Tuning a nanobody against a tetracycline repressor-like protein

A patch of helical surface, rich in leucine and isoleucine and bordered by charged residues, poses an awkward chemical problem. A binder has to match the shape of the greasy side chains, which offer little directional guidance, without stranding a charge away from water. Here that surface belonged to a tetracycline repressor-like C-terminal domain-containing protein from Paenibacillus soyae, and the binder was a nanobody (VHH). All structures and outcomes below were computed, so they are forecasts of binding that no experiment has checked.

Target sequence: MPQIESSMPRFHQPLQLARNTAVEADDGYLALREDAVAAHGRFAALIQSILDKGVDNGELQPDMGTEAVASFIVSSIEGGVMSSRLTQDNKHVEFVIQHIGLVLSAYKIRD

Starting nanobody: EVQLVESGGGVVQPGGSLRLSCVASRILFPIDVFAWYRQTPGNQRDWLATIIGGTIEFYADSVKGRFTVSRDNAKNTVYLQMNSLRPEDTALYYCRDQIRGYWGQGTLVTVSS

The two are predicted to dock like this:
Amino acid sequence: MPQIESSMPRFHQPLQLARNTAVEADDGYLALREDAVAAHGRFAALIQSILDKGVDNGELQPDMGTEAVASFIVSSIEGGVMSSRLTQDNKHVEFVIQHIGLVLSAYKIRD
Amino acid sequence: EVQLVESGGGVVQPGGSLRLSCVASRILFPIDVFAWYRQTPGNQRDWLATIIGGTIEFYADSVKGRFTVSRDNAKNTVYLQMNSLRPEDTALYYCRDQIRGYWGQGTLVTVSS
């Protein structure tokens, strides 16, 4: 039976570093939550920076709202990973990746 | 129109390594999304890895830690570095432009002694 593991983006090591320091204490729940929030923010900022470069290069519409689109992309990836783990089927993350392409296509400047 | 040409497939022993290349017919943009898939007997293409903007990488569990996706904008090329290859990695490997929906024609990887 295929193992559907989290297909969460492989980012630099910030999640692992924060998690390693937090697991040792009764404050672990709060520290784990804070680490997760920080990691989510870094993921969203990274995607937004890619979109901002696309706008700066004239590849994407300048009024697309890169913060909002980045938030959508991050939320969709996280949801697709969760759905794939829940159902043990990798197709949900694949659907999200495909639709990220369609969303970006809608904001591309022609030629 | 975009064309994608995969290369680098071949026959390799278990534990070996290969690097696949996917050359795009146009300049790669920071917003481009590329993915690698493979197809084994049974007619299902399995997603392996995706790269967004040259820096954000996603991997299927079956290849995480063994495969690395990357890209070289100067060469309009996306790579899949495959290490610690196993017989079950034997497949036809495809790259895909996820924004435009184009597939390459595939490159065959065979892992056997």

Residues are numbered sequentially along each chain, not by an antibody scheme, and every substitution is in the nanobody. The starting design, which could not be placed on the target with confidence, served as the first running best.

1. I31W, in CDR1, came out behind the starting design in the prediction. Tryptophan offers a much larger surface than isoleucine, but neither version had a reliable placement on the target, so no contacts could explain the difference. The substitution was dropped.

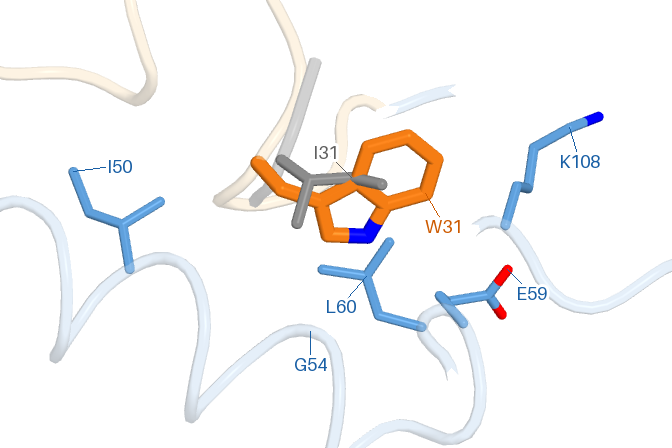
I31W near target I50, G54, E59, L60 and K108, with the old side chain gray, the new one orange and target residues blue. Here and below, any dashes link polar atoms that lie close in one sampled model; the description keeps to bonds found in a majority of the models.

2. R100W, in CDR3, also fell behind. It exchanged a flexible cation for a rigid aromatic ring, and the complex remained too uncertain to say why that hurt. The nanobody kept R100.

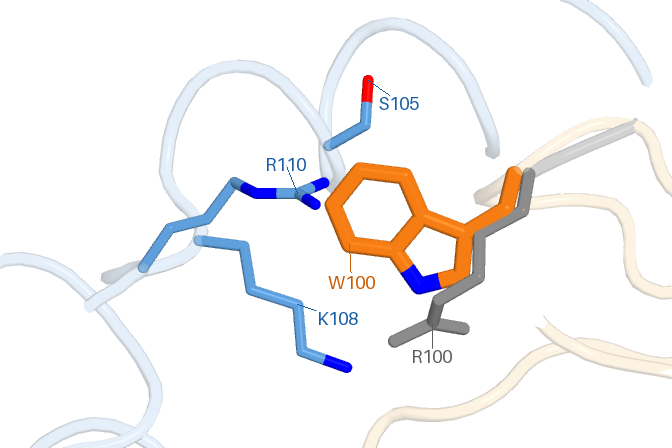
R100W with target S105, K108 and R110.

3. T55V+Q98H, spanning CDR2 and CDR3, came out ahead in the prediction and became the running best. A credible complex now appeared, with the nanobody's V55 against target L46 and I50 and its H98 against target I97. Valine replaces threonine's hydroxyl with a methyl, which plausibly suited those aliphatic neighbours, while histidine offers a compact, flat ring. Because they arrived together, neither could be given the credit alone.

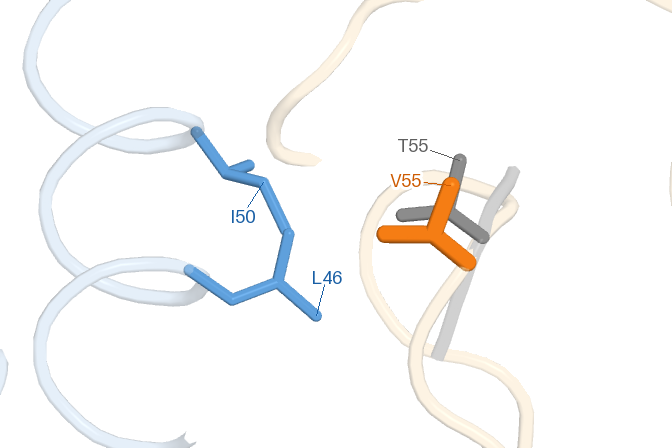
T55V with target L46 and I50.

4. With I56L, in CDR2, the prediction put the variant behind the running best. The nanobody's I56 had nestled against target F43, L46 and I47, whereas the leucine variant had no dependable placement. These isomers differ in where they branch, so shape probably mattered here as well as hydrophobicity. Isoleucine stayed.

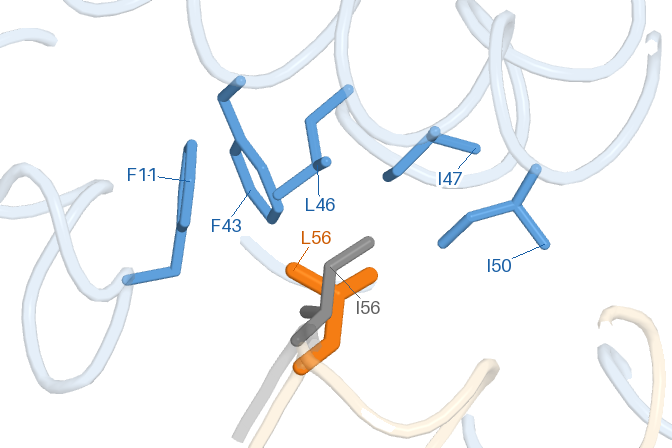
I56L with target F11, F43, L46, I47 and I50.

5. T50V, in CDR2, finished about level with the running best and was not kept. Both side chains touched target I97, suggesting that the hydroxyl mattered little. Elsewhere, the nanobody's D61 gained a salt bridge to target R85, while its F58 lost target V93 and I97 and its I99 lost target K108. Those changes may have offset one another.

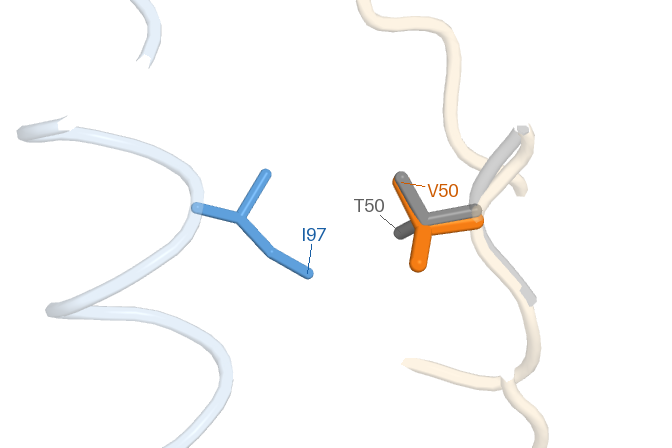
T50V beside target I97.

6. H98W, in CDR3, came out far behind in the prediction and was discarded. Histidine had rested on target I97, but with tryptophan the nanobody could no longer be positioned reliably. The fused rings may have been too bulky for the space against that helix.

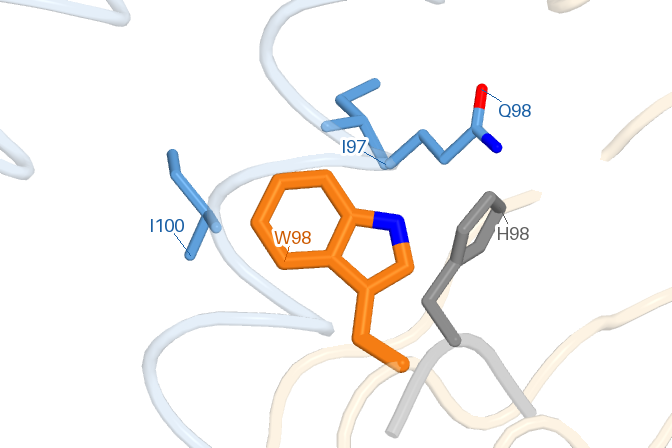
H98W with target I97, Q98 and I100.

7. V55S+I56R, two neighbouring CDR2 substitutions, left the variant far behind, and neither was retained. The original pair had covered target F43, L46, I47 and I50; the new pair gave no trustworthy complex. A hydroxyl and a charged guanidinium are costly to bury against hydrocarbon, which was a likely cause, although their separate contributions were unknown.

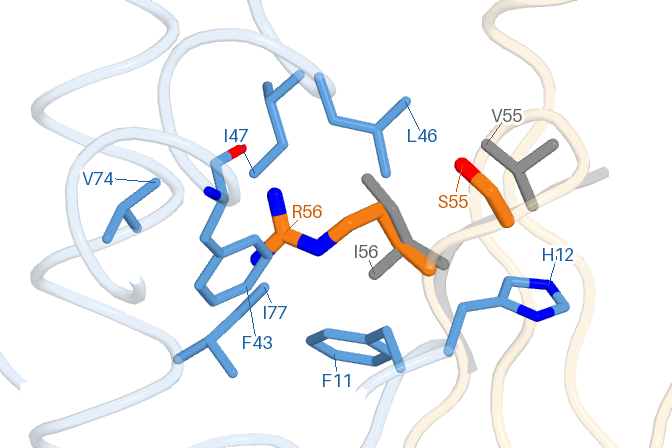
V55S+I56R laid onto the earlier design's pose, with target residues including F43, L46 and I47.

8. I99V, in CDR3, came out far ahead in the prediction and became the new running best. Valine, one carbon smaller, kept isoleucine's contacts with target L104 and S105 but gave up K108. The nanobody also shifted: its F29 reached target L60, its P30 moved from target K53 to E59, and its D61 formed a salt bridge with target R85. The shorter side chain may have allowed the whole binding face to settle more comfortably.

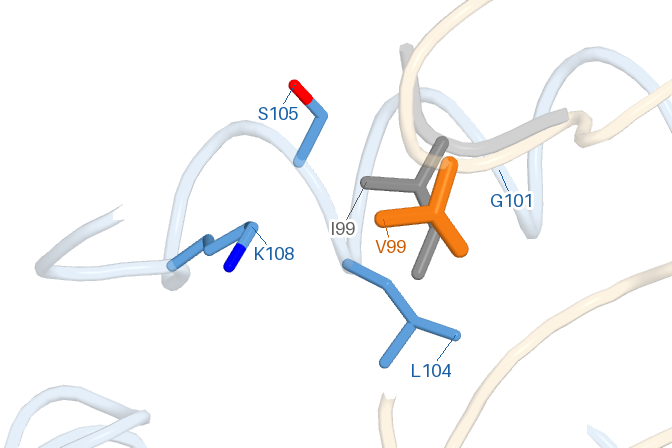
I99V with target G101, L104, S105 and K108.

9. V55A, in CDR2, slipped behind in the prediction, so valine was kept. By this stage the nanobody's V55 only grazed target L46 and I50, and alanine still lay against L46 after the complex shifted. The contacts did not really explain the loss, though alanine has less nonpolar surface to offer.

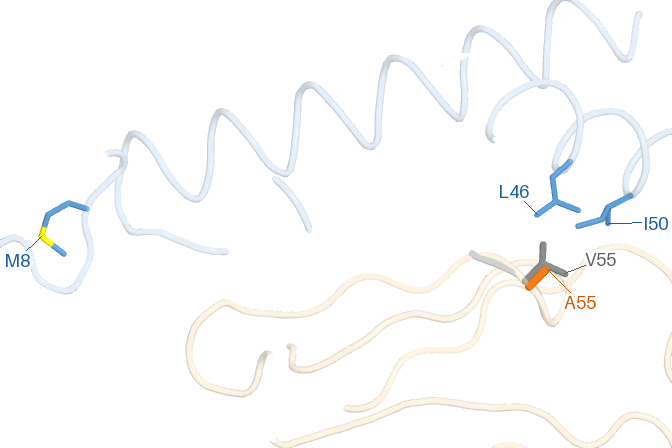
V55A with target M8, L46 and I50.

10. For F58L, in CDR2, the prediction was essentially unchanged, and the running best stood. Phenylalanine had spanned target I77, V93 and I97; leucine kept V93 and I97. The salt bridge from nanobody D61 to target R85 also disappeared. Apparently neither that bridge nor an aromatic ring here was essential, with a substantial hydrophobe still in place.

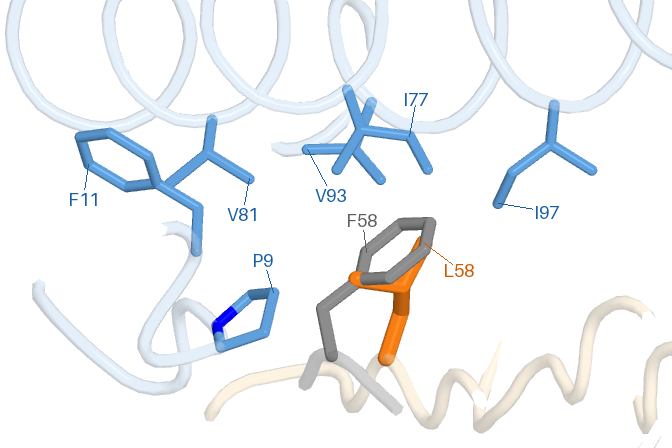
F58L with target residues including I77, V81, V93 and I97.

11. F29H, in CDR1, came out behind and was set aside. Phenylalanine had lain across target E59, L60 and K108, while histidine kept only E59, adding a hydrogen bond to it. The complex shifted too: nanobody P30 moved from target E59 to K53, and nanobody I31 gained target L60 but lost I50 and L51. The new hydrogen bond seemingly did not repay the lost nonpolar packing.

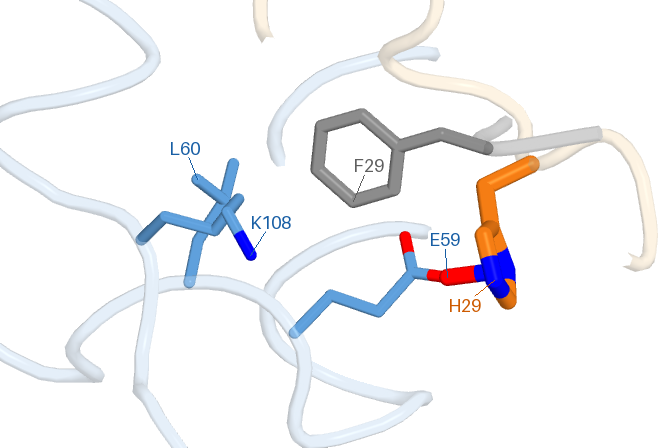
F29H with target E59, L60 and K108.

12. H98D, in CDR3, landed far behind in the prediction. The ring that had touched target I97 was gone, and so was any convincing placement of the nanobody. A carboxylate would probably lose water beside that isoleucine with little in return. Together with the tryptophan result, this suggested limits on both charge and size, and histidine remained.

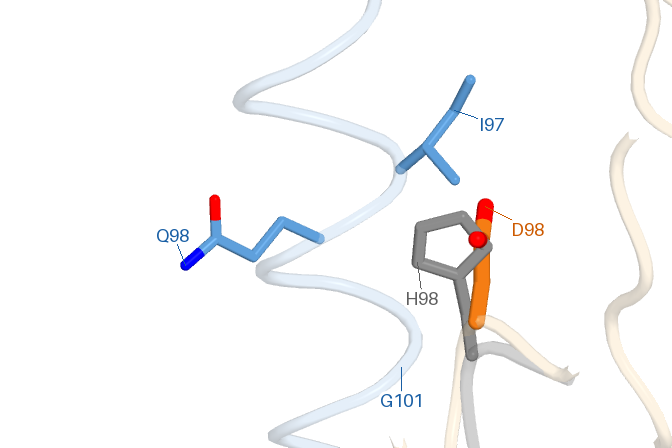
H98D laid onto the earlier design's pose, with target I97, Q98 and G101.

13. T50Q, in CDR2, likewise came out far behind and was dropped. Threonine had contacted target I97, but the glutamine variant could not be placed with any assurance. Since valine had been tolerated, the position seemed to suit a short, beta-branched side chain and to lack room for a longer polar one.

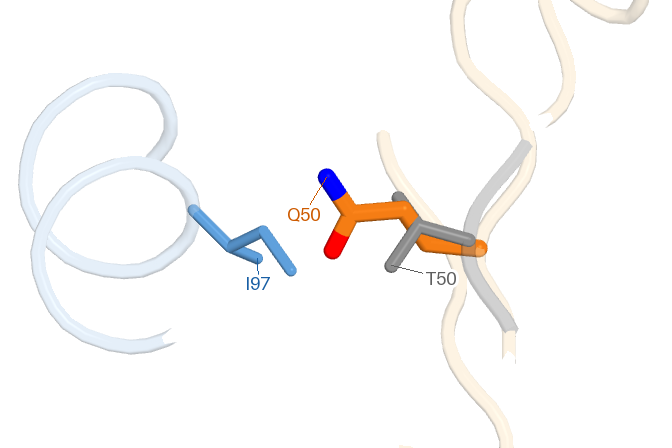
T50Q laid onto the earlier design's pose, beside target I97.

14. With I52Y, in CDR2, the variant trailed the running best by a wide margin. The nanobody's I52 had leaned on target I77, and tyrosine left the arrangement of the two proteins uncertain. Its long ring may have crowded that aliphatic surface, or its hydroxyl may have lacked a partner. Isoleucine was retained.

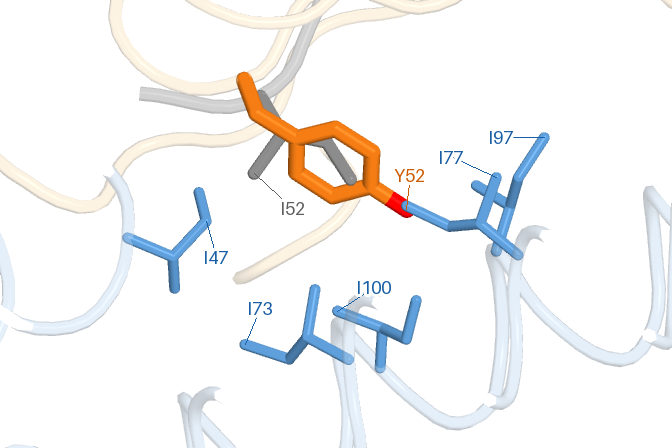
I52Y laid onto the earlier design's pose, with target I47, I73, I77, I97 and I100.

15. P30R, in CDR1, made no appreciable difference to the prediction and was not carried forward. Like proline, arginine touched target E59, and it added a backbone hydrogen bond, though no salt bridge. As the complex shifted, nanobody I31 reached target L60, and nanobody K64 no longer sat close to the similarly charged target R85. These changes looked helpful, so the contacts left the tie unexplained.

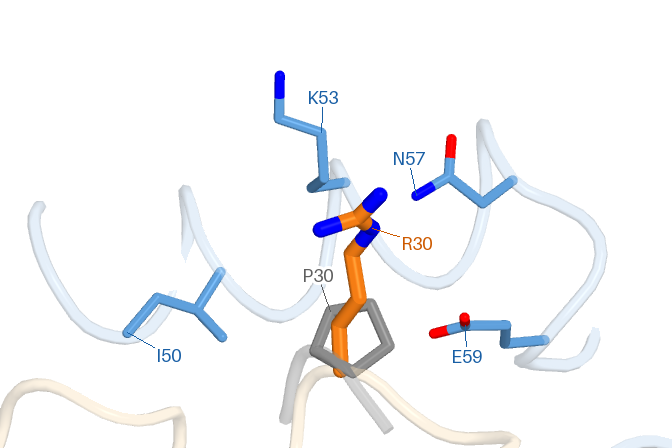
P30R with target I50, K53, N57 and E59.

16. G53D+G54L, in CDR2, came out far behind in the prediction, and both glycines stayed. The nanobody's G53 had only brushed target I50, and aspartate now pressed against it; position 54 made no consistent contact either way. In the shifted complex, nanobody E57 met target R10 and nanobody F29 lost target L60. A charge beside isoleucine, or the loss of glycine's backbone freedom, could have been responsible.

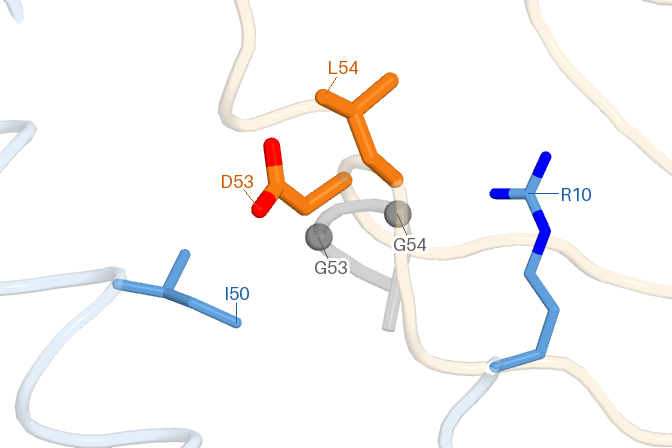
G53D+G54L with target R10 and I50.

17. I31W, the CDR1 substitution from the first variant, this time came out ahead in the prediction and became the running best. Isoleucine had contacted target I47, I50, L51 and L104. Tryptophan instead lay against target E59, L60 and K108 and hydrogen-bonded to E59, a good use of a broad ring that carries an NH donor. With the accompanying shift, nanobody F29 lost target L60 and nanobody P30 lost target E59, but V99 in CDR3 gained target K108, and neighbouring R100 no longer sat near that lysine's like charge. The benefit probably depended on the intervening substitutions having first seated the nanobody.

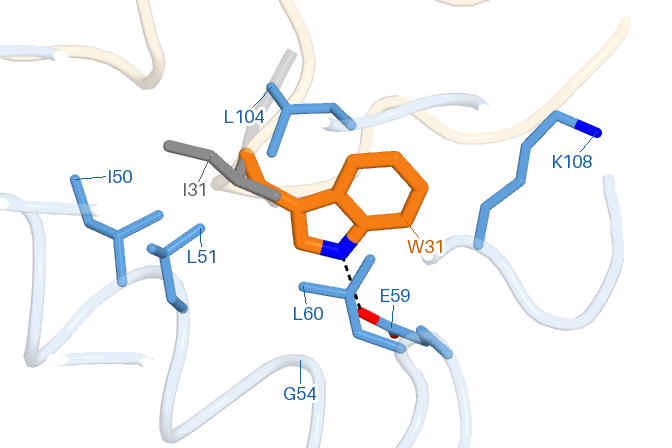
I31W with target residues including L51, E59, L60, L104 and K108.

18. W31M+H98Y, spanning CDR1 and CDR3, fell far behind in the prediction and was discarded. Methionine returned to target I47, I50, L51 and L104, giving up tryptophan's contacts and its hydrogen bond to E59. Tyrosine kept target I97 and added target Q98. Nanobody F29 gained target K108, and nanobody Y37 hydrogen-bonded to target E94, but nanobody V99 lost both its contact with target K108 and its backbone hydrogen bond to target S105. Tyrosine's bulk may have disturbed CDR3, although the blame could not be divided between the substitutions.

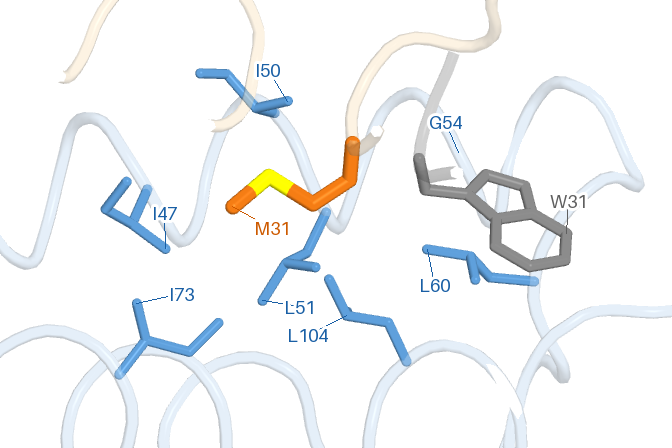
W31M with target residues including I47, I50, L51, L60 and L104.

The best design overall was variant 17, carrying I31W+T55V+Q98H+I99V. It came out far ahead of the start in predicted binding, and its modelled interface was a confident one.

Final nanobody: EVQLVESGGGVVQPGGSLRLSCVASRILFPWDVFAWYRQTPGNQRDWLATIIGGVIEFYADSVKGRFTVSRDNAKNTVYLQMNSLRPEDTALYYCRDHVRGYWGQGTLVTVSS

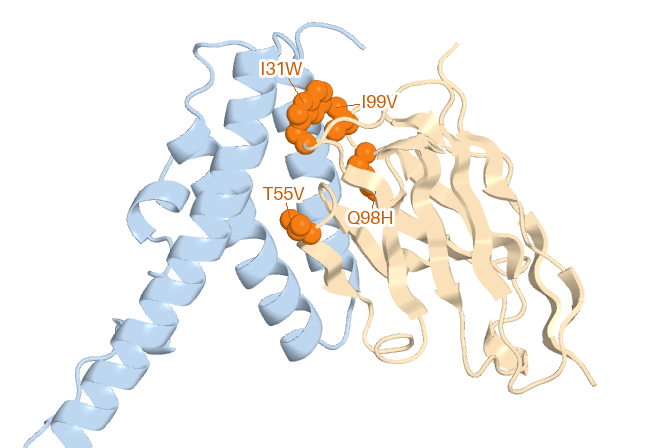
The final complex, with the target pale blue, the nanobody pale orange and side chains that differ from the start as orange spheres.

What the predictions favored on this target was closely fitted nonpolar side chains across the helices. Target L46 and I47 were covered from CDR2, where valine at 55 did better than alanine and isoleucine at 56 better than leucine. The patch around target V93 and I97 took the nanobody's framework W47, which was never varied, a phenylalanine or leucine at 58, and a compact histidine at 98. Against target L104 and S105, valine at nanobody position 99 was strongly preferred to isoleucine.

At the rim, the predictions favored aromatic residues in CDR1: phenylalanine at 29 and, once the rest was seated, tryptophan at 31 to cover target L60 and hydrogen-bond to E59. Nanobody D61 and R100 formed salt bridges with target R85 and D111 in the final model, though neither bridge was shown to be necessary, and nanobody K64 remained close to the like charge of target R85. The changes to avoid, by these predictions, were larger side chains at nanobody positions 50, 52 and 98, aspartate at 98, and the paired replacements that brought charge into CDR2 at 53 or 56.